# Tuning a minibinder against a DUF2188 protein, swap by swap

The target is a DUF2188 domain-containing protein from the Terrabacteria group, and the sequence shown may be a single domain of it.

Target sequence: MADFTDSQAAVIRIERAEEGRWDLTLISDAGVRMGHGVYLFDASQDDDEDELEAAAEFVRDQGLSFERDAVVADGPDAFWAPLVPVA

The starting design is a helical minibinder of 93 residues that has no reliably predicted position on the target.

Starting sequence: SMTLDEKLNAHLKYFMDIIKGRVGGKILTNADKLEALKEQRVAVEEFIEELENSPEATKAELRVAKALLEAIEGAIARLEVEVAEEEAEEKNN

Modelled complex:
Amino acid sequence: MADFTDSQAAVIRIERAEEGRWDLTLISDAGVRMGHGVYLFDASQDDDEDELEAAAEFVRDQGLSFERDAVVADGPDAFWAPLVPVA
Amino acid sequence: SMTLDEKLNAHLKYFMDIIKGRVGGKILTNADKLEALKEQRVAVEEFIEELENSPEATKAELRVAKALLEAIEGAIARLEVEVAEEEAEEKNN
């Protein structure tokens, strides 16, 4: 579970682990937090953009967001994005 | 020979390894972590300068690198306190 304040810099890493599981890593000045999401809906099977929407929804539940054009790929199975608080 | 994205990914992964306390299979003490992070801070500051001067760098790469630098600085500050406390306890025992 991510734990930081609005004044902290934050980056999330999202990576595909096993079928339908995504590992999440949050980096901030408070340290590193890890968690996972489970994405078993059809979108994860067909298109990387659906994976980004699932990730965006997950972090939004935490009060955070990221812009799709602010993503840095790490191969086909992972990416990083800077997080901002949901205004 | 590495691309900017590959360099950024390497810095991020190295930070995670340091914080977890395991680099290359070795277990790090807090003093080890502190020294590694201070060295990484310099390398990441230089990398940010490289990104700022590279026309192929993206906004995302720069924002992520700057966020990493903030995380490194926060971790250093926390570890400096922890290392100082460990040293004080050794003197008192």

Nothing here is measured in a lab: the structures are computed, and so is the effect of every swap. Each design changes one binder residue in the parent, meaning the best design so far, and is compared with that parent.

## 1. A60L

Swapping Ala60 in helix 3 for leucine is predicted to diminish binding. Leucine adds hydrophobic bulk, but neither version docks convincingly, so no contact explains the decline. Ala60 stays.

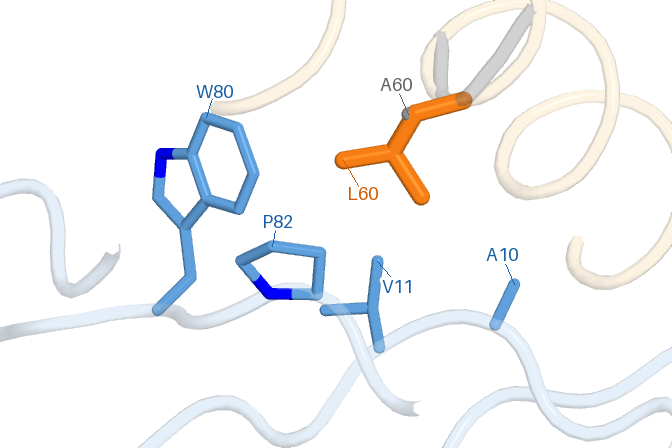
A60L, with the old binder overlaid on the new pose, showing the old side chain in gray, the new one in orange and target residues Ala10, Val11, Trp80 and Pro82 in blue. Dashes in these pictures mark polar contacts in a single prediction; the text goes by what most predictions agree on, which may be fewer bonds.

## 2. R78Q

With glutamine in place of Arg78 in helix 3, predicted affinity decreases. The swap shortens the side chain and removes a positive charge. The binder's placement remains uncertain, leaving it unclear which change matters, and the parent keeps arginine.

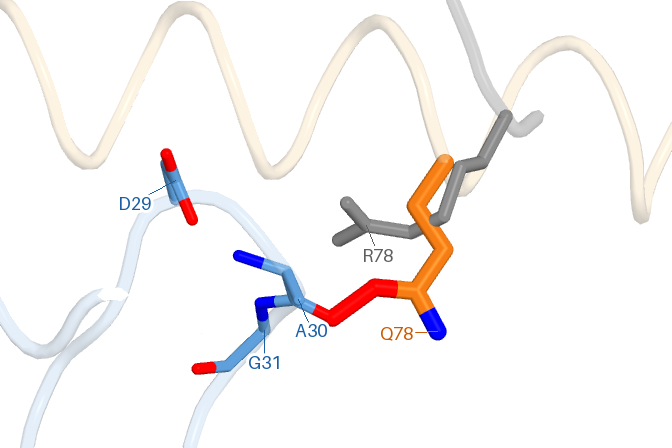
R78Q, shown with target residues Asp29, Ala30 and Gly31.

## 3. V64Y

Replacing Val64 in helix 3 with tyrosine gives a poorer predicted binder. A compact aliphatic group becomes a large ring with a hydroxyl, though there is no trustworthy pose in which to judge its fit. The swap is dropped.

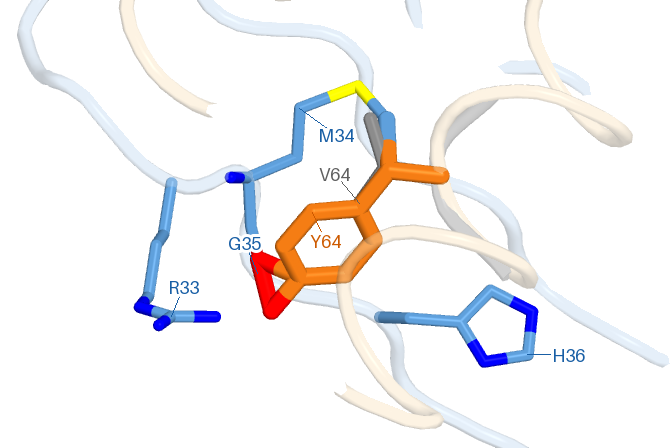
V64Y, with the old binder overlaid on the new pose, beside target residues Arg33, Met34, Gly35 and His36.

## 4. M16F

Predicted binding is weaker when Met16 in helix 1 becomes phenylalanine. Both are hydrophobic, but the ring is wider and less flexible. The docking is too uncertain to supply a cause, and Met16 remains.

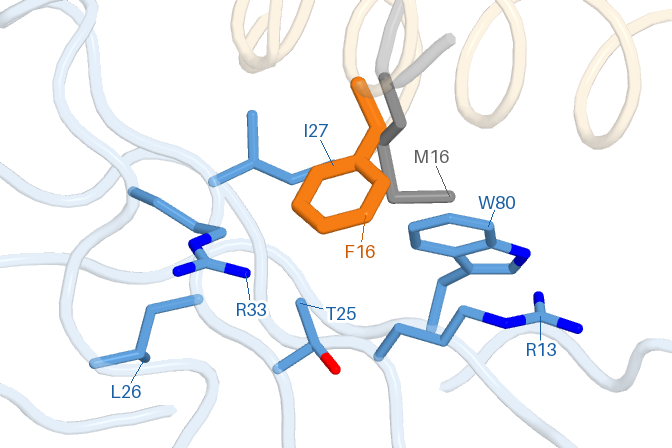
M16F among target residues Arg13, Thr25, Ile27, Arg33 and Trp80.

## 5. L12S

Serine in place of Leu12 in helix 1 is predicted to diminish binding. Serine offers less nonpolar surface and is less suited to a helix. Either could matter, but without a settled pose both are guesses. The starting design is still the parent.

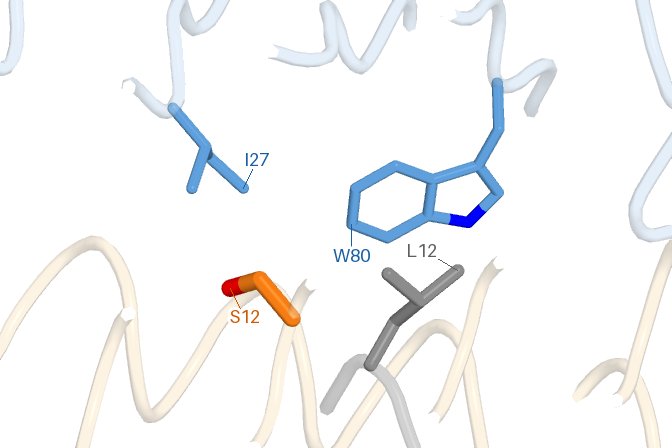
L12S, shown with target residues Ile27 and Trp80.

## 6. D5Q

Changing Asp5 in helix 1 to glutamine is predicted to boost binding greatly. The binder now takes a well-defined position, in which Gln5 rests against target Val72 and Ala73 and forms a hydrogen bond with the Ala73 backbone.

Glutamine is longer than aspartate, uncharged, and able to donate hydrogen bonds as well as accept them. That plausibly suits a target strand offering nonpolar side chains and accessible backbone. This design becomes the parent.

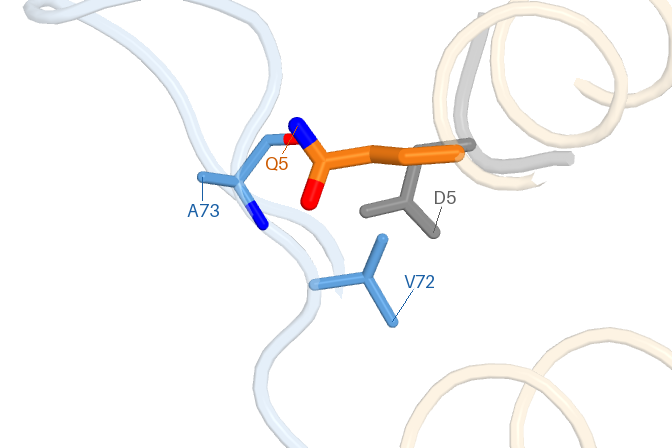
D5Q beside target residues Val72 and Ala73.

## 7. N9R

Arginine in place of Asn9 in helix 1 makes a far poorer predicted binder. In the parent, Asn9 lies against target Asp74 and hydrogen-bonds to Trp80 and the Ala73 backbone. With arginine, the defined pose is lost.

A positive charge near Asp74 might look attractive, but the site probably depends on the reach and geometry of the short amide. Asn9 is kept.

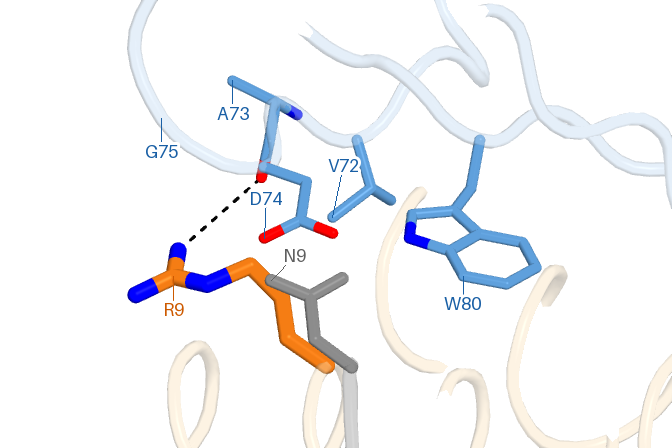
N9R, shown with target residues Val72, Ala73, Asp74 and Trp80.

## 8. M16F

The Met16 to phenylalanine swap returns, now on the parent carrying Gln5, and predicted affinity decreases sharply. Methionine touches target Thr25, Ile27, Met34 and Trp80. Phenylalanine keeps Thr25 and Ile27 and reaches Val32, but gives up Met34 and Trp80. The binder's Gln5 also stops packing against target Ala73.

The ring fares worse in both backgrounds, suggesting that a flexible chain follows this surface better. The parent retains methionine.

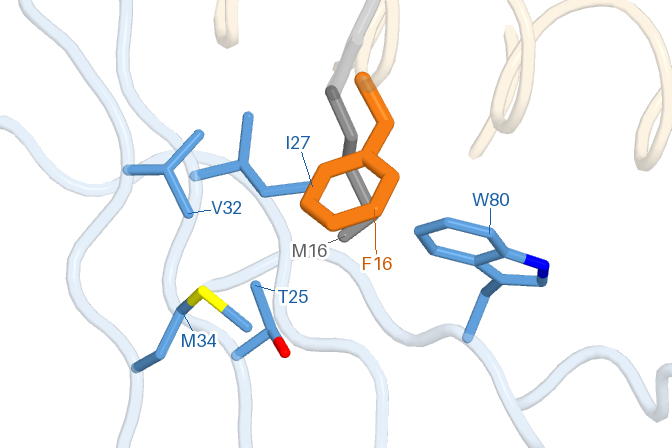
M16F among target residues Thr25, Ile27, Val32, Met34 and Trp80.

## 9. L12Q

When Leu12 in helix 1 becomes glutamine, predicted binding is much weaker. Leucine sits against target Trp80, whereas the variant cannot be placed with confidence. Serine and glutamine differ in size but are both polar, so their results together suggest that the tryptophan needs a hydrophobic partner here. Leu12 stays.

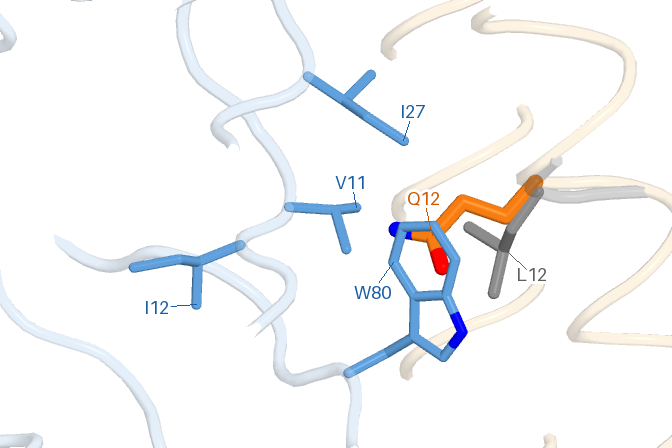
L12Q, overlaid on the parent's pose, with target residues Val11, Ile12, Ile27 and Trp80.

## 10. A60M

Swapping Ala60 in helix 3 for methionine is predicted to diminish binding greatly. The alanine methyl group meets target Ala70, and with the longer side chain the binder no longer docks reliably. Leucine is also unfavorable at this position, so there may be room for only a small residue. The parent is unchanged.

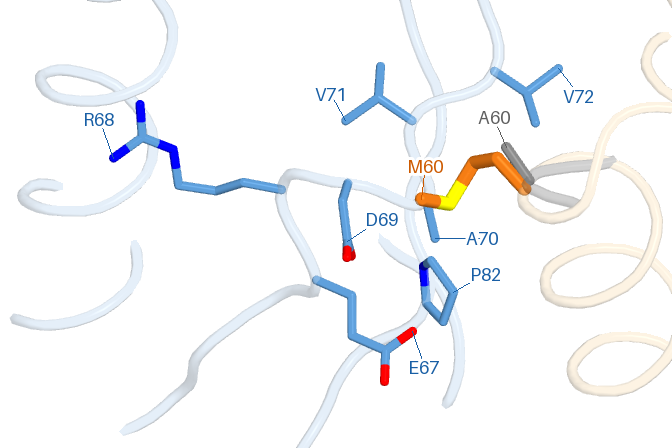
A60M, overlaid on the parent's pose, with target residues Glu67, Ala70, Val72 and Pro82.

## 11. K20Q

Glutamine in place of Lys20 in helix 1 leaves predicted affinity about the same. Lysine only grazes target Met34, and glutamine brushes Val32 and Met34. Elsewhere, binder Leu12 gains a contact with target Val11. Position 20 seems too peripheral for its charge to matter much, and the swap is not carried forward.

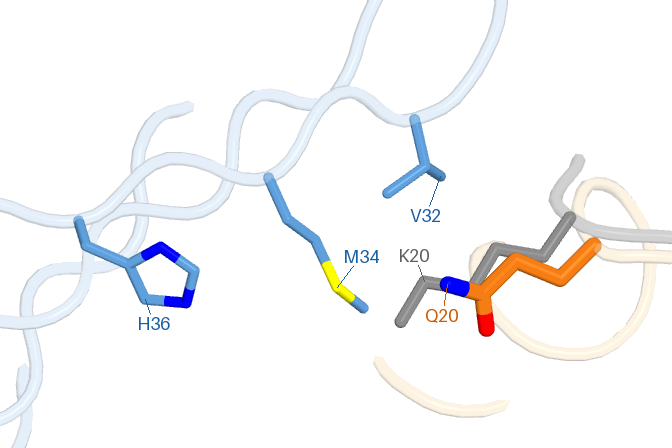
K20Q, shown with target residues Val32, Met34 and His36.

## 12. F15H

Changing Phe15 in helix 1 to histidine gives a comparable predicted binder. Phenylalanine leans on target Ile27, while the smaller, more polar ring makes only glancing contact with Ile27 and Val32. The lost packing apparently contributes little, a reminder that a visible contact need not be an important one. The parent keeps Phe15.

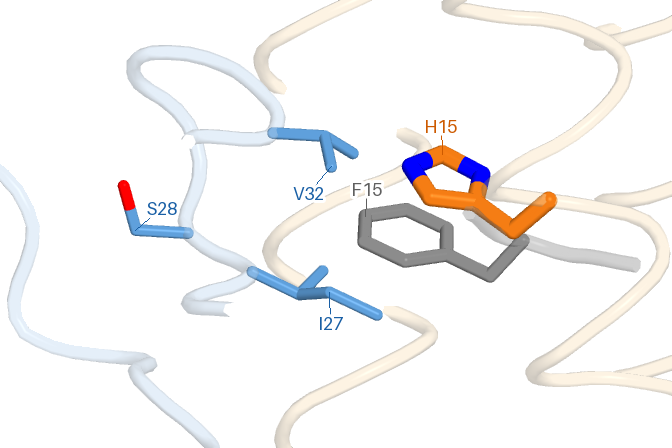
F15H beside target residues Ile27, Ser28 and Val32.

## 13. A71L

With leucine in place of Ala71 in helix 3, predicted affinity increases. Alanine hardly reaches target Ile27 and Asp29, whereas leucine settles against Ala9, Val11 and Ser28. The larger hydrophobic group probably fills space that alanine leaves empty, outweighing the loss of contact between binder Met16 and target Thr25. The parent is now D5Q/A71L.

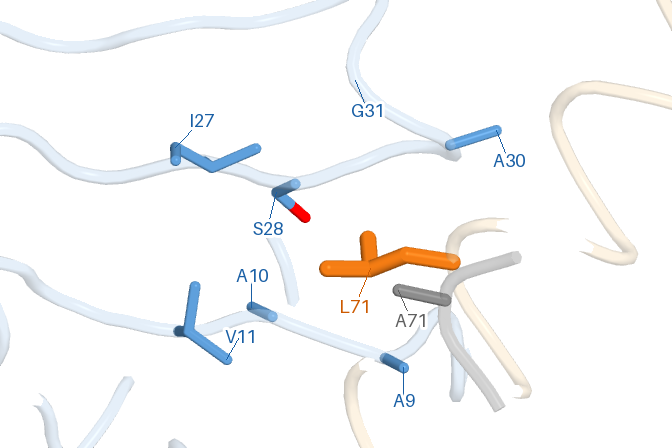
A71L among target residues Ala9, Val11, Ile27 and Ser28.

## 14. K13F

Replacing Lys13 in helix 1 with phenylalanine gives a poorer predicted binder. Lysine forms a salt bridge with target Asp74. Phenylalanine instead lies against target Arg13 and Trp80, and binder Asn9 loses its hydrogen bond to the target's Ala73 backbone. The added packing seems not to repay the lost polar interactions, and Lys13 stays.

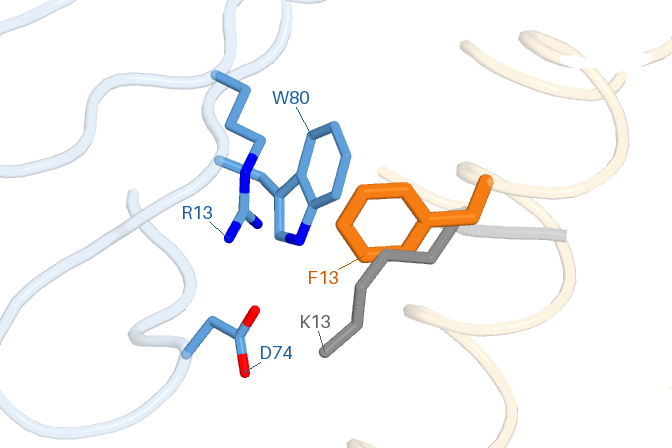
K13F, shown with target residues Arg13, Asp74 and Trp80.

## 15. V64L

When Val64 in helix 3 becomes leucine, predicted binding is much stronger. Valine contacts target Val72, Ala81 and Pro82, while leucine keeps Val72 and trades the others for Trp80. Its extra reach probably improves the hydrophobic fit around that ring. Tyrosine's earlier result hints that size alone is not enough, although that comparison uses a parent with no settled pose.

Other contacts shift too. Binder Met16 picks up target Arg33, and binder Arg78 gains packing with target Phe4 and a hydrogen bond to the Ala30 backbone. Meanwhile binder Ile19, Glu61 and Leu71 ease away from target Gly31, Val72 and Ala9, respectively. The benefit may therefore extend beyond the swapped site. The parent becomes D5Q/V64L/A71L.

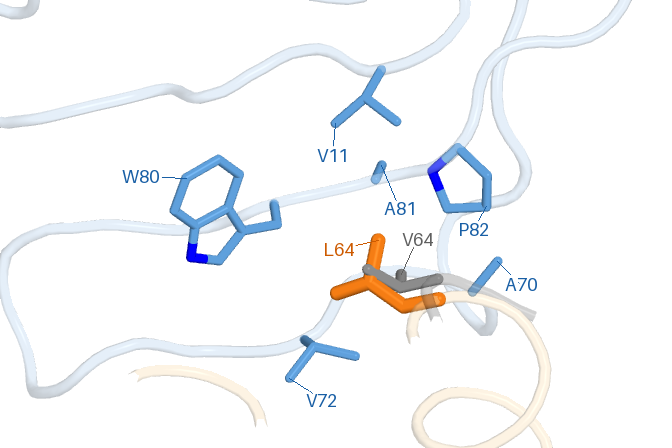
V64L among target residues Val72, Trp80, Ala81 and Pro82.

## 16. I19V

Trimming Ile19 in helix 1 to valine is predicted to diminish binding. Isoleucine just skims target Gly31, while valine packs against Val32, so the local contacts do not explain the decline.

The cause may lie elsewhere: binder Met16 loses target Arg33, and binder Arg78 loses target Phe4 and its bond to Ala30. Binder Lys13 also comes near target Arg13, a like charge. A new hydrogen bond from binder Asn9 to target Asp74 and new packing of Lys13 against target Trp80 apparently do not compensate. Ile19 is retained.

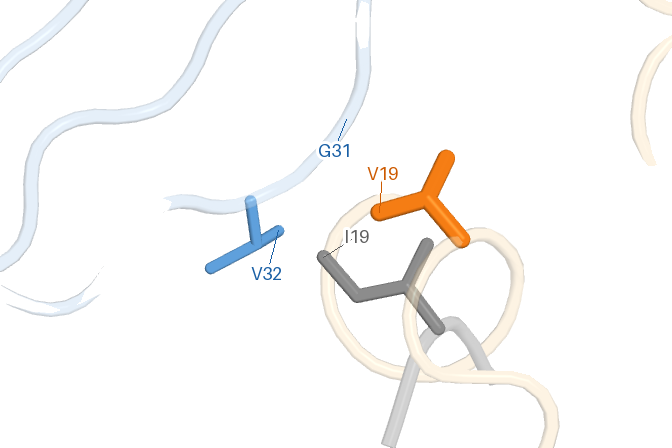
I19V beside target residues Gly31 and Val32.

## 17. R78F

With phenylalanine in place of Arg78 in helix 3, predicted affinity decreases. Arginine lies against target Phe4 and Val32 and hydrogen-bonds to the loop backbone at Ala30 and Gly31. The phenylalanine ring cannot make those bonds and instead meets target Gly35, His36 and Gly37.

Binder Met16 also loses target Arg33, although binder Asn9, Lys13 and Glu61 gain interactions with target Asp74, Trp80 and Val72, respectively. Given the earlier decline with glutamine, the loop probably favors arginine's combination of length and hydrogen-bond donors. The swap is dropped.

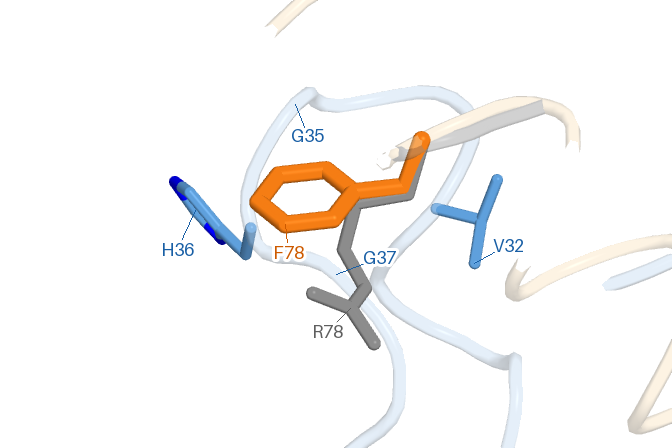
R78F, with the old binder overlaid on the new pose, beside target residues Val32, Gly35, His36 and Gly37.

## What this target wants from a binder

The best design overall is D5Q/V64L/A71L, a far better predicted binder than the start, with a confidently modelled interface.

Final sequence: SMTLQEKLNAHLKYFMDIIKGRVGGKILTNADKLEALKEQRVAVEEFIEELENSPEATKAELRLAKALLELIEGAIARLEVEVAEEEAEEKNN

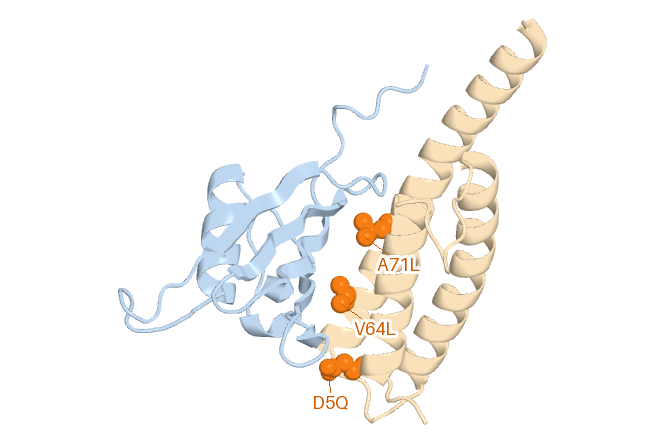
The whole final complex, with the target in pale blue, the binder in pale orange and the D5Q/V64L/A71L side chains as orange spheres.

The predictions favor nonpolar, nonaromatic side chains over the target's strands, centered on Trp80. Binder Leu12, Met16 and Leu64 all meet that ring, while Leu71 covers target Val11 and Ile27. Position 60 is best kept small where it faces target Ala70.

Around this patch, they favor polar side chains of suitable reach. In helix 1, Gln5 and Asn9 hydrogen-bond to the target's Ala73 backbone, and Lys13 pairs with target Asp74. In helix 3, Arg78 holds the target loop at Ala30 and Gly31. Binder Arg63 forms a salt bridge with target Glu67, though no swap tests its importance.

Binder positions 15 and 20 tolerate the swaps tried. The predictions argue against aspartate at 5, arginine at 9, polar residues at 12, valine at 19, added bulk at 60, glutamine at 78, and aromatic rings at 13, 16, 78 and, less certainly, 64. Extra hydrophobic size is favored where leucine appears to close a gap, at 64 and 71.